# Reshaping a minibinder for an NADP-dependent oxidoreductase domain

Our target was an NADP-dependent oxidoreductase domain-containing protein from leotiomyceta.

Target sequence: MPTIQGKEVGPIGLGLMGFTWRANPCSQEQAFETMRAALANGCNFWNGGEFYGPPEYNSLVLLERYFEKYPEDADKVLISIKGGINPKTYMSDASPENTRRSLDDSIAQLKGRKKLDLFEFGRRDQNVPMEETFKLIQEEYINTGKLGGISLSEVRAETIHEAVKYVKVEAVEVELSL

Starting binder: DDDDLKNKVVFVDIPMKLDGKEDKTVEIFFMPGLMEPGKEYTLTIDTSKFTLTVKAKRTGTTLTVTITLVIKN

Predicted structure:
Amino acid sequence: MPTIQGKEVGPIGLGLMGFTWRANPCSQEQAFETMRAALANGCNFWNGGEFYGPPEYNSLVLLERYFEKYPEDADKVLISIKGGINPKTYMSDASPENTRRSLDDSIAQLKGRKKLDLFEFGRRDQNVPMEETFKLIQEEYINTGKLGGISLSEVRAETIHEAVKYVKVEAVEVELSL
Amino acid sequence: DDDDLKNKVVFVDIPMKLDGKEDKTVEIFFMPGLMEPGKEYTLTIDTSKFTLTVKAKRTGTTLTVTITLVIKN
Repeated sequence: MPTIQGKEVGPIGLGLMGFTWRANPCSQEQAFETMRAALANGCNFWNGGEFYGPPEYNSLVLLERYFEKYPEDADKVLISIKGGINPKTYMSDASPENTRRSLDDSIAQLKGRKKLDLFEFGRRDQNVPMEETFKLIQEEYINTGKLGGISLSEVRAETIHEAVKYVKVEAVEVELSL
Repeated sequence: DDDDLKNKVVFVDIPMKLDGKEDKTVEIFFMPGLMEPGKEYTLTIDTSKFTLTVKAKRTGTTLTVTITLVIKN
């Protein structure tokens, strides 16, 4: 069984965007039923986003409520949360201030019910040196135990090769167009 | 990316109609780097409103996926 962050993971994962980032989302009960059924069948890698939904019901709110109801599942599931987005512009913002804000807010919303396993960092913010951002994440969050690691989204191979100089990269998301 | 296939992720959105509303989705993703070539993997998500069955098999660099969705009353 392959592992990520020391946890055995199934090769098919669950995305959380569809549960909260909708005009008329399914009920929270239905979302939990889907998440429980997926986990029961080895689907234990879940991907969400800090801004996947309104502040009162985004991926992090959904996850906090899930693990409040089912705390026994927290050790079984690996979560990846997309962040590093400027809350005013909704564009990538890798500045130290926004990186800390995004990580701190994401961790805080989980209320200690679940460790943030992976922080997913999207398209490169060309205005901030990658070394600065990833060293910050490694030193302040990963080395301290607050975060397991990072994953990258919609990035070129050059960006991946640069990032691994400063931080362990656990996953790279690519978008499939149908 | 050359040798980091275990880190690659492919997302698929599965639209569905639940309780008469068509704007519902279940999102799944595949990590081909975690799949043993030639082995078929099956995920079944069975809820009160639907049953979703996903079969995936990696053959070399090809990922074959079969998705079956049955909506319940």

Every structure and binding outcome here was computed, and none was measured.

## Val26 to Ile, Ser48 to Gly

For predicted binding, this first pair of replacements was harmful. The binder's Val26 had rested against target Thr34, whereas the larger isoleucine only grazed Thr34 and Leu14. Gly48 kept a backbone hydrogen bond to target Glu33 but had no hydroxyl to make serine's second bond. Either loss could have mattered, and the starting design remained our baseline, the best so far.

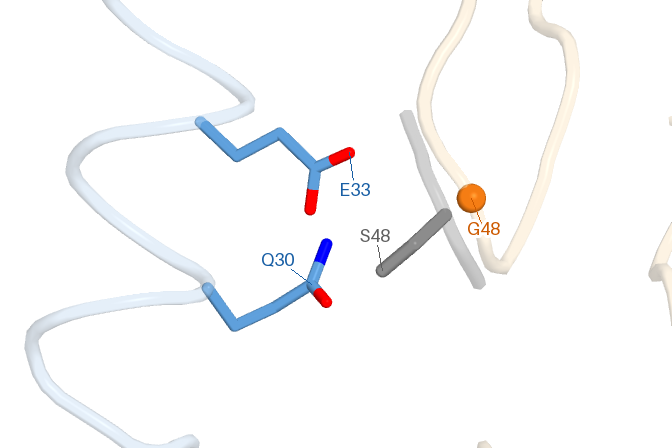
Ser48 to Gly near target Gln30 and Glu33, with the old side chain gray, the new one orange and target residues blue. In every panel, a dashed line is a polar contact in that particular model; only those that persist from model to model count as bonds in the text.

## Val26 to Phe, Glu27 to Asp, Phe29 to Ile, Leu43 to Pro

Applied to the baseline, these four replacements strongly disfavored predicted binding. No reliable pose emerged, so we can only consider what was at stake. The binder's Glu27 and Phe29 had paired backbone to backbone with target Gly15 and Gly13, while Val26 and Leu43 supplied nonpolar contacts. Proline lacks an amide hydrogen and may have disrupted the binder's third strand, but we cannot single it out.

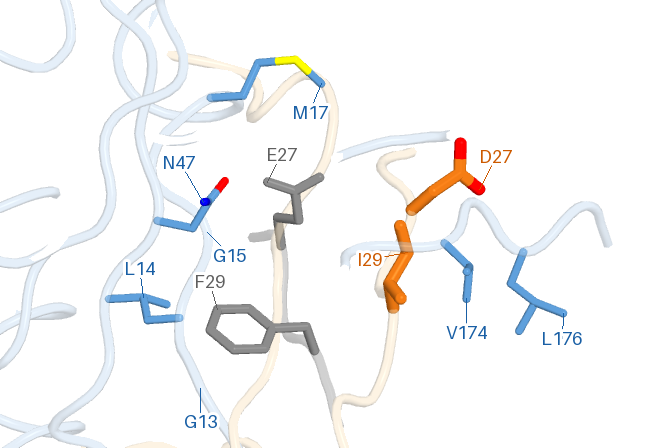
Phe29 to Ile and Glu27 to Asp, laid onto the earlier pose beside target Gly13, Leu14, Gly15 and Asn47.

## Asp2 to Leu, Phe11 to Ile, Ile28 to Lys, Val54 to Ala

With these replacements, the complex was expected to form less readily. The binder shifted on the target. Its Phe11 had lain against target Asn47 and Glu173, but Ile11 met Gly13 and Phe45, and Lys28 reached Leu176 and Leu178. Binder positions 2 and 54 made little or no contact either way. Perhaps the new pose simply fitted less well.

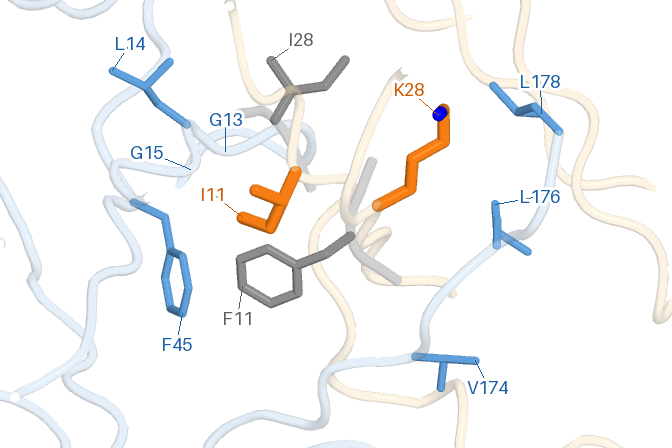
Phe11 to Ile and Ile28 to Lys near target Gly13, Phe45, Leu176 and Leu178, with the old binder laid onto the new pose.

## Asn7 to His, Glu22 to Tyr

Compared with the baseline, the binder carrying this pair showed a gain in predicted affinity. Its loop residue Asn7 had merely leaned on target Ala171. His7 kept that contact, added Val172, and hydrogen-bonded to the backbones of Val169 and Val172. On the second strand, Tyr22 settled against target Cys26, where glutamate had found no lasting partner. Both rings plausibly helped by covering more surface, and this became the baseline.

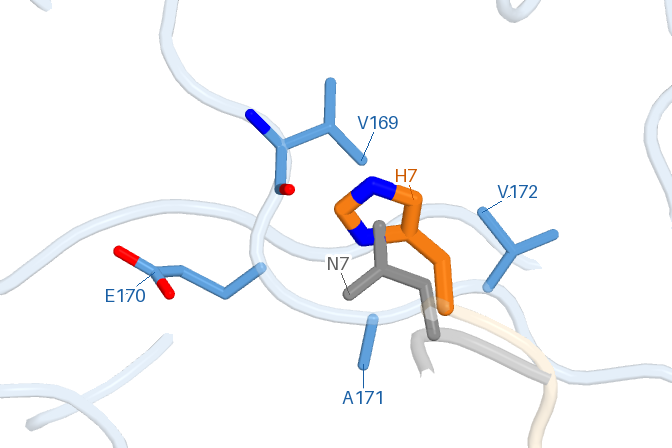
Asn7 to His beside target Val169, Glu170, Ala171 and Val172.

## Met31 to Phe

When this replacement entered the baseline, predicted binding declined. Here is a puzzle: the ring kept methionine's contacts with target Pro11 and Phe45, preserved the backbone bond to Pro11, and even added Ile4 and Val9. Elsewhere, however, binder Asp23 lost its backbone bond to target Asn24. A flexible methionine may suit this loop better than a rigid ring, though the local contacts did not show why.

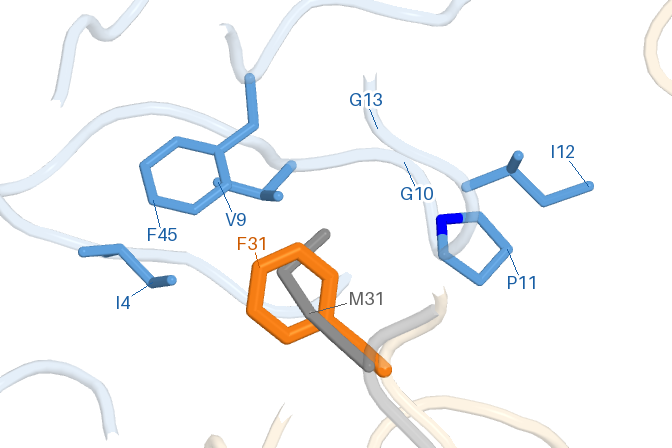
Met31 to Phe among target Ile4, Val9, Pro11 and Phe45.

## Asp23 to Pro, Leu34 to Phe

For predicted binding, this step was detrimental. The binder's Phe34 extended leucine's contacts with target Pro2 and Pro11 to include Ile4 and Val9. Pro23, however, lost the backbone bond to target Asn24, and neighboring binder Lys24 let go of target Phe19 and Thr34. That suggests proline disturbed the second strand, although the pairing prevents a firm assignment.

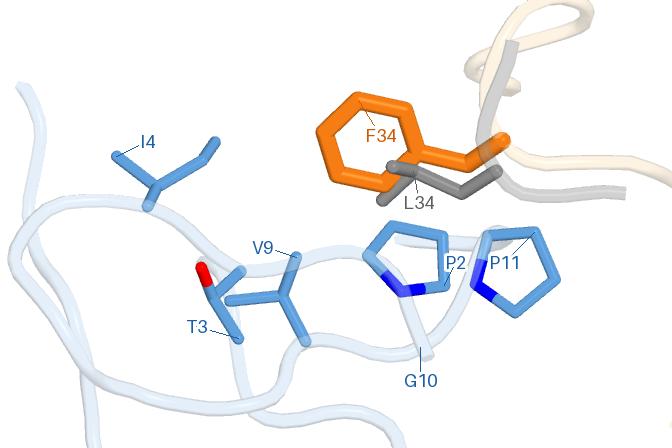
Leu34 to Phe against target Pro2, Ile4, Val9 and Pro11.

## Phe50 to Leu

On its own, this replacement heavily disfavored binding in the prediction. Phe50, on the binder's fourth strand, had pressed against Thr34 in a target helix. Leucine made no stable contact, and binder Lys24 lost its hydrogen bond to that same threonine. Being hydrophobic was apparently insufficient; the ring's reach or flat shape seemed to matter.

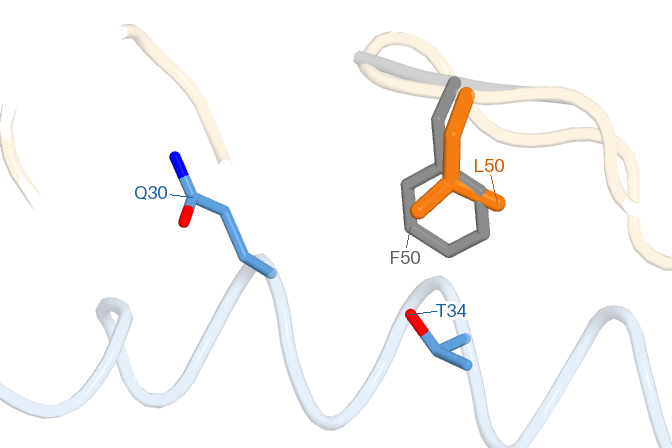
Phe50 to Leu near target Gln30 and Thr34.

## Phe29 to Leu, Met31 to Phe

After these two replacements, the modelled complex formed less readily. The binder's Leu29 retained the backbone bond to target Gly13 and contacts with Leu14 and Phe45, but fell short of Asn47. Phe31 touched the same residues methionine had. Remember that Phe31 had already been unfavorable alone, so we cannot say what the smaller side chain at 29 cost.

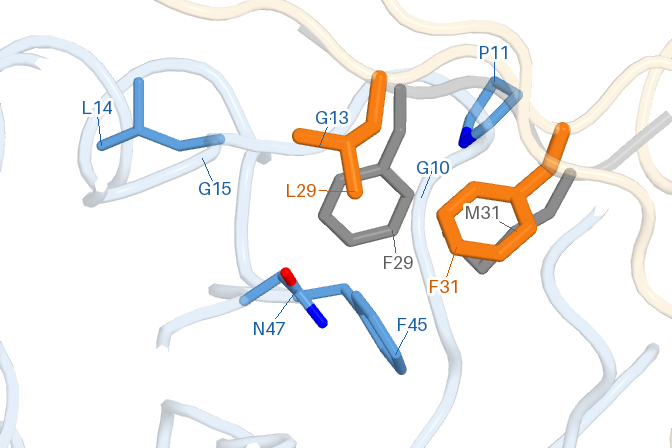
Phe29 to Leu and Met31 to Phe near target Pro11, Gly13, Phe45 and Asn47.

## Phe50 to Lys

Relative to the baseline, the Lys50 binder showed a large loss of predicted affinity. Like leucine, lysine failed to hold target Thr34. This time the pose moved, and binder His7 came away from target Val169, Ala171 and Val172. Two chemically different substitutes had now fared badly, suggesting that the ring helped seat the whole binder.

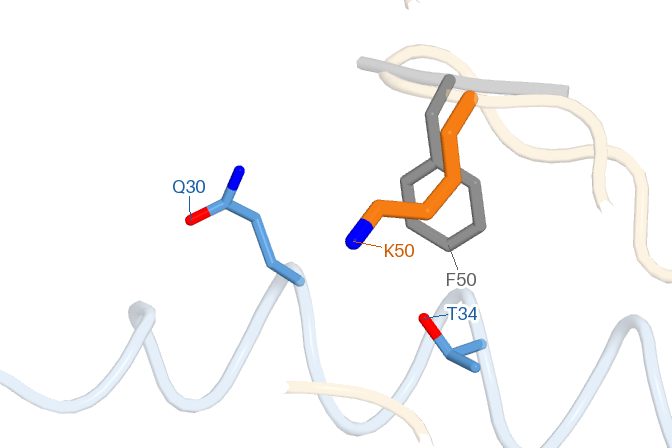
Phe50 to Lys near target Gln30 and Thr34.

## Asp23 to Gln, Leu34 to Glu

When we introduced this pair, computed binding weakened. The binder's Gln23 only brushed target Asn24, without the backbone bond, while Glu34 kept target Pro2 but lost Pro11. A carboxylate is probably a poor match for that nonpolar patch. Still, binder Lys24 also left target Phe19 and Cys26, so either site could have been responsible. The baseline stayed unchanged.

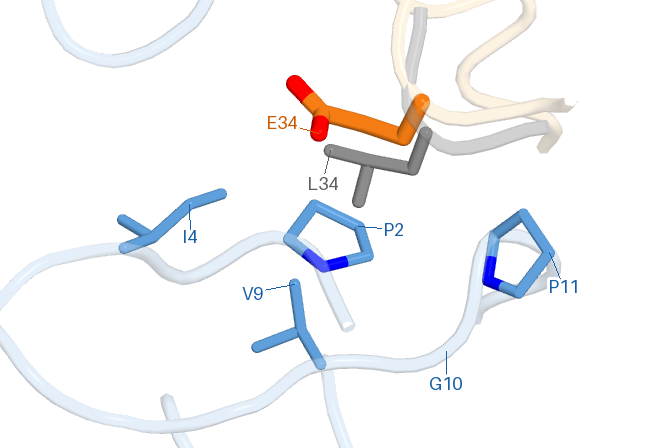
Leu34 to Glu beside target Pro2 and Pro11.

## Lys24 to Met

For predicted binding to the target, this replacement was beneficial. The binder's lysine had lain along target Phe19 and Cys26 and hydrogen-bonded to Thr34. Methionine gave up that bond and nestled against all three. The likely lesson is that this largely nonpolar site preferred a long, uncharged side chain, avoiding the cost of partly burying a charge. Met24 joined the baseline.

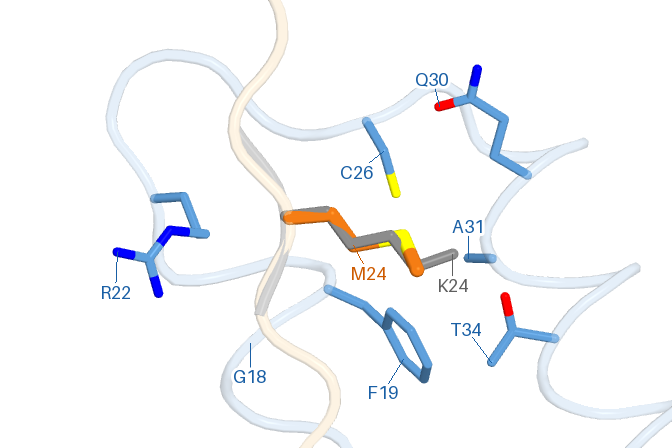
Lys24 to Met among target Phe19, Cys26 and Thr34.

## Lys8 to Gln, Leu34 to Arg

Applied to the new baseline, this pair was essentially neutral for predicted binding. The binder's Gln8 only skimmed target Val172, Val174 and Leu176. Arg34 stretched across target Met1, Ile4, Val9 and Pro11 and hydrogen-bonded to the backbones of Pro2 and Val9. Those bonds may just have repaid the cost of taking its charge out of water. Neither replacement was kept.

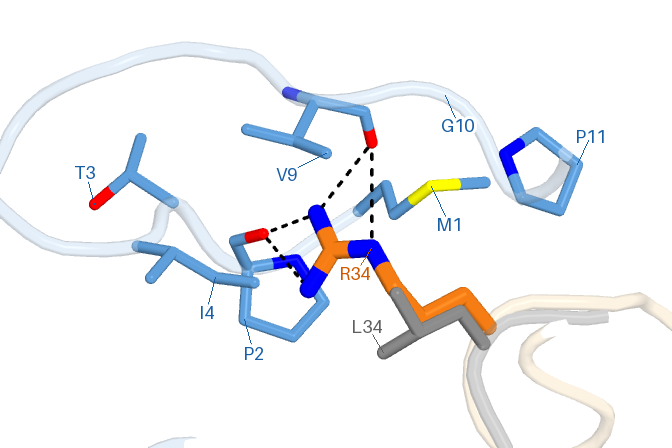
Leu34 to Arg alongside target Met1, Pro2, Ile4, Val9 and Pro11.

## Glu27 to Ala

With alanine here, the complex was predicted to form about as readily as before. This second-strand binder residue still touched target Gly15 and kept its backbone hydrogen bond. We can infer that the main chain did the work and the carboxylate added little. The baseline retained Glu27.

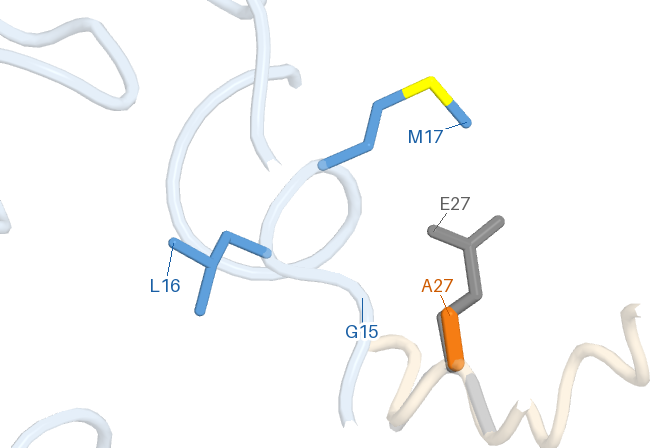
Glu27 to Ala beside target Gly15, Leu16 and Met17.

## Leu34 to Met

Against the baseline, the Met34 binder showed no real change in predicted affinity. Methionine held on to target Pro2 and exchanged Pro11 for Ile4 and Val9. It looked like an even trade of nonpolar contacts, so leucine stayed.

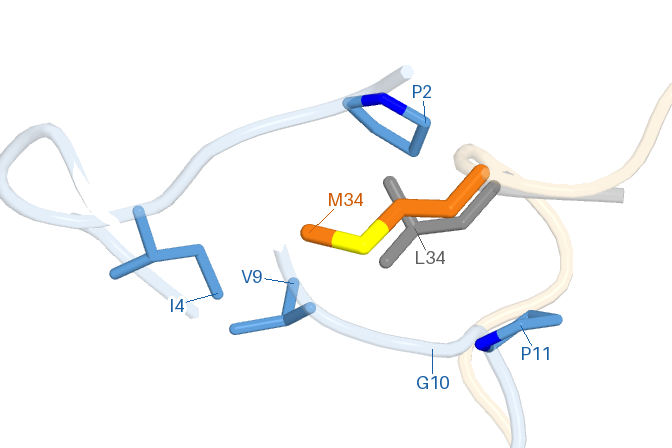
Leu34 to Met near target Pro2, Ile4, Val9 and Pro11.

## Leu18 to His, Leu43 to Tyr

When these replacements went in, predicted binding fell sharply. On the binder's first strand, His18 lost leucine's contact with target Gln30. On the third, Tyr43 kept target Ile12, Asn41 and Cys43 and added Pro11 and Gly42, but nearby binder Ile45 lost target Thr34. The bulkier ring may have wedged the strand outward, though the loss at 18 is an equally open explanation.

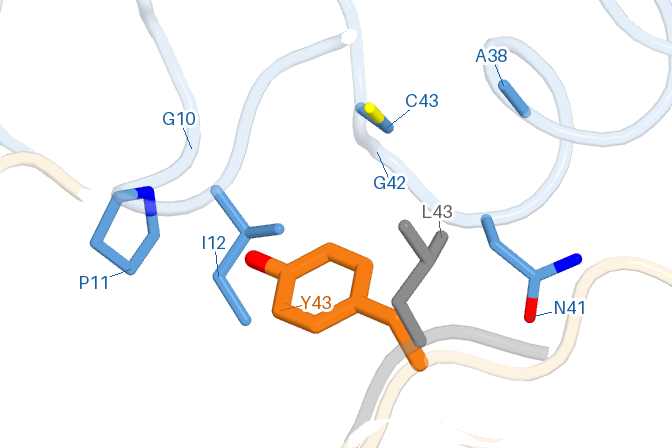
Leu43 to Tyr among target Pro11, Ile12, Asn41, Gly42 and Cys43.

## Lys8 to Ile, Tyr41 to Phe

For binding as modelled, this step was harmful. The binder's Ile8 gained a contact with target Val174, where lysine had none that lasted, and Phe41 sat against target Pro11 just as tyrosine had. The pair removed a charge and a hydroxyl, but the contacts do not explain the decline.

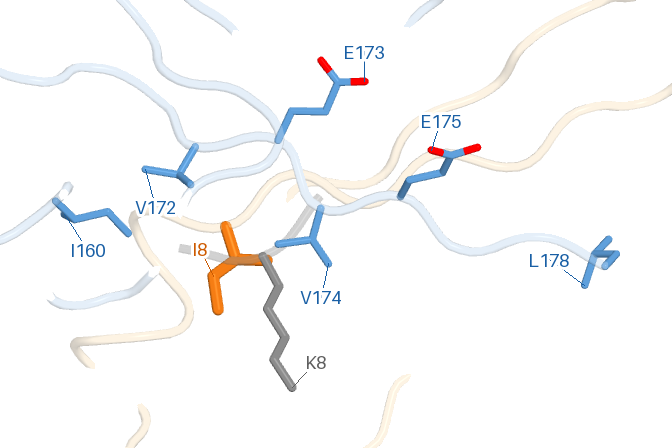
Lys8 to Ile near target Val172, Glu173 and Val174.

## Leu18 to Met, Asp19 to Glu, Glu27 to Lys, Ser48 to Met

Together, these four disfavored predicted binding. The binder's Met18 lost target Gln30, and Met48 traded serine's side-chain hydrogen bond to target Glu33 for simple packing. Lys27 kept the bond to target Gly15 and added Met17, while binder position 19 stayed clear of the target. The losses at 18 and 48 echoed earlier unfavorable steps, although neither was ever tested alone.

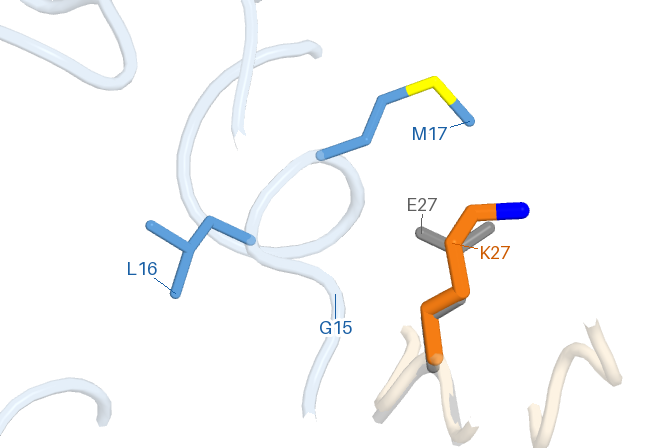
Glu27 to Lys beside target Gly15, Leu16 and Met17.

## Asp4 to Glu, Ile28 to Leu, Leu34 to Phe, Thr44 to Lys

With these four replacements, the complex was expected to form more readily. The binder's Leu28 sat against target Ile12, which isoleucine had only grazed, and Phe34 covered target Pro2, Ile4, Val9 and Pro11. Lys44 preserved the backbone bond to target Asn41, and Glu4, like aspartate, made no lasting contact. Fuller nonpolar packing is a plausible reason, but no single replacement can take the credit. All four were kept, and Phe34's presence here adds to the suspicion that Pro23 caused the earlier decline.

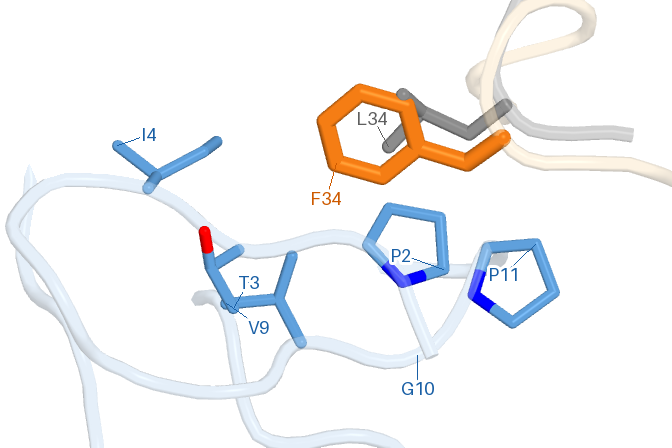
Leu34 to Phe over target Pro2, Ile4, Val9 and Pro11.

## What this target wants from a binder

That step gave the best design overall, with a confidently modelled interface and predicted binding far better than at the start. It carried Glu4, His7, Tyr22, Met24, Leu28, Phe34 and Lys44.

Final binder: DDDELKHKVVFVDIPMKLDGKYDMTVELFFMPGFMEPGKEYTLKIDTSKFTLTVKAKRTGTTLTVTITLVIKN

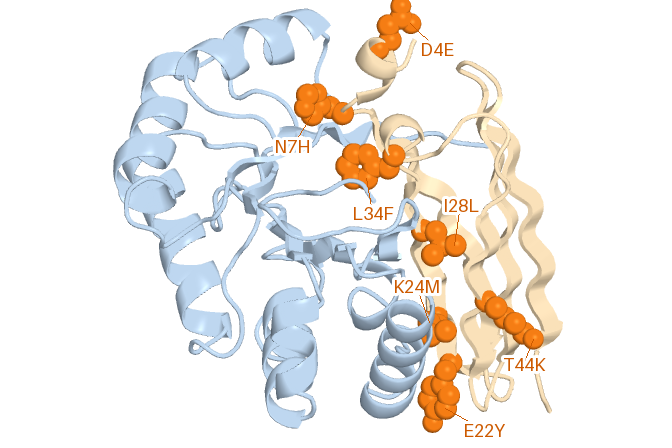
The whole final complex, with the target pale blue, the binder pale orange and side chains that differ from the start as orange spheres.

So what did the predictions favor? First came backbone pairing: binder residues 23, 25, 27, 29 and 31 bonded to target Asn24, Gly18, Gly15, Gly13 and Pro11, while binder His7 and Val9 engaged the target strand at Val172 to Val174.

Second came well-fitted side chains. Single replacements gave the clearest preferences: an aromatic ring at binder position 50 against target Thr34, uncharged methionine at 24 against target Phe19 and Cys26, and methionine over phenylalanine at 31. Combined replacements suggested, less firmly, leucine at binder positions 18, 28 and 43, phenylalanine at 11, 29 and 34, and serine at 48 to bond with target Glu33. Position 27 tolerated alanine, and 34 accepted methionine.

The predictions argued against removing the Phe50 ring and, more tentatively, against proline in the binder's contacting strands or glutamate at its position 34. They also cautioned against adding bulk just to touch more of the target, since several side chains gained neighbors while predicted binding fell.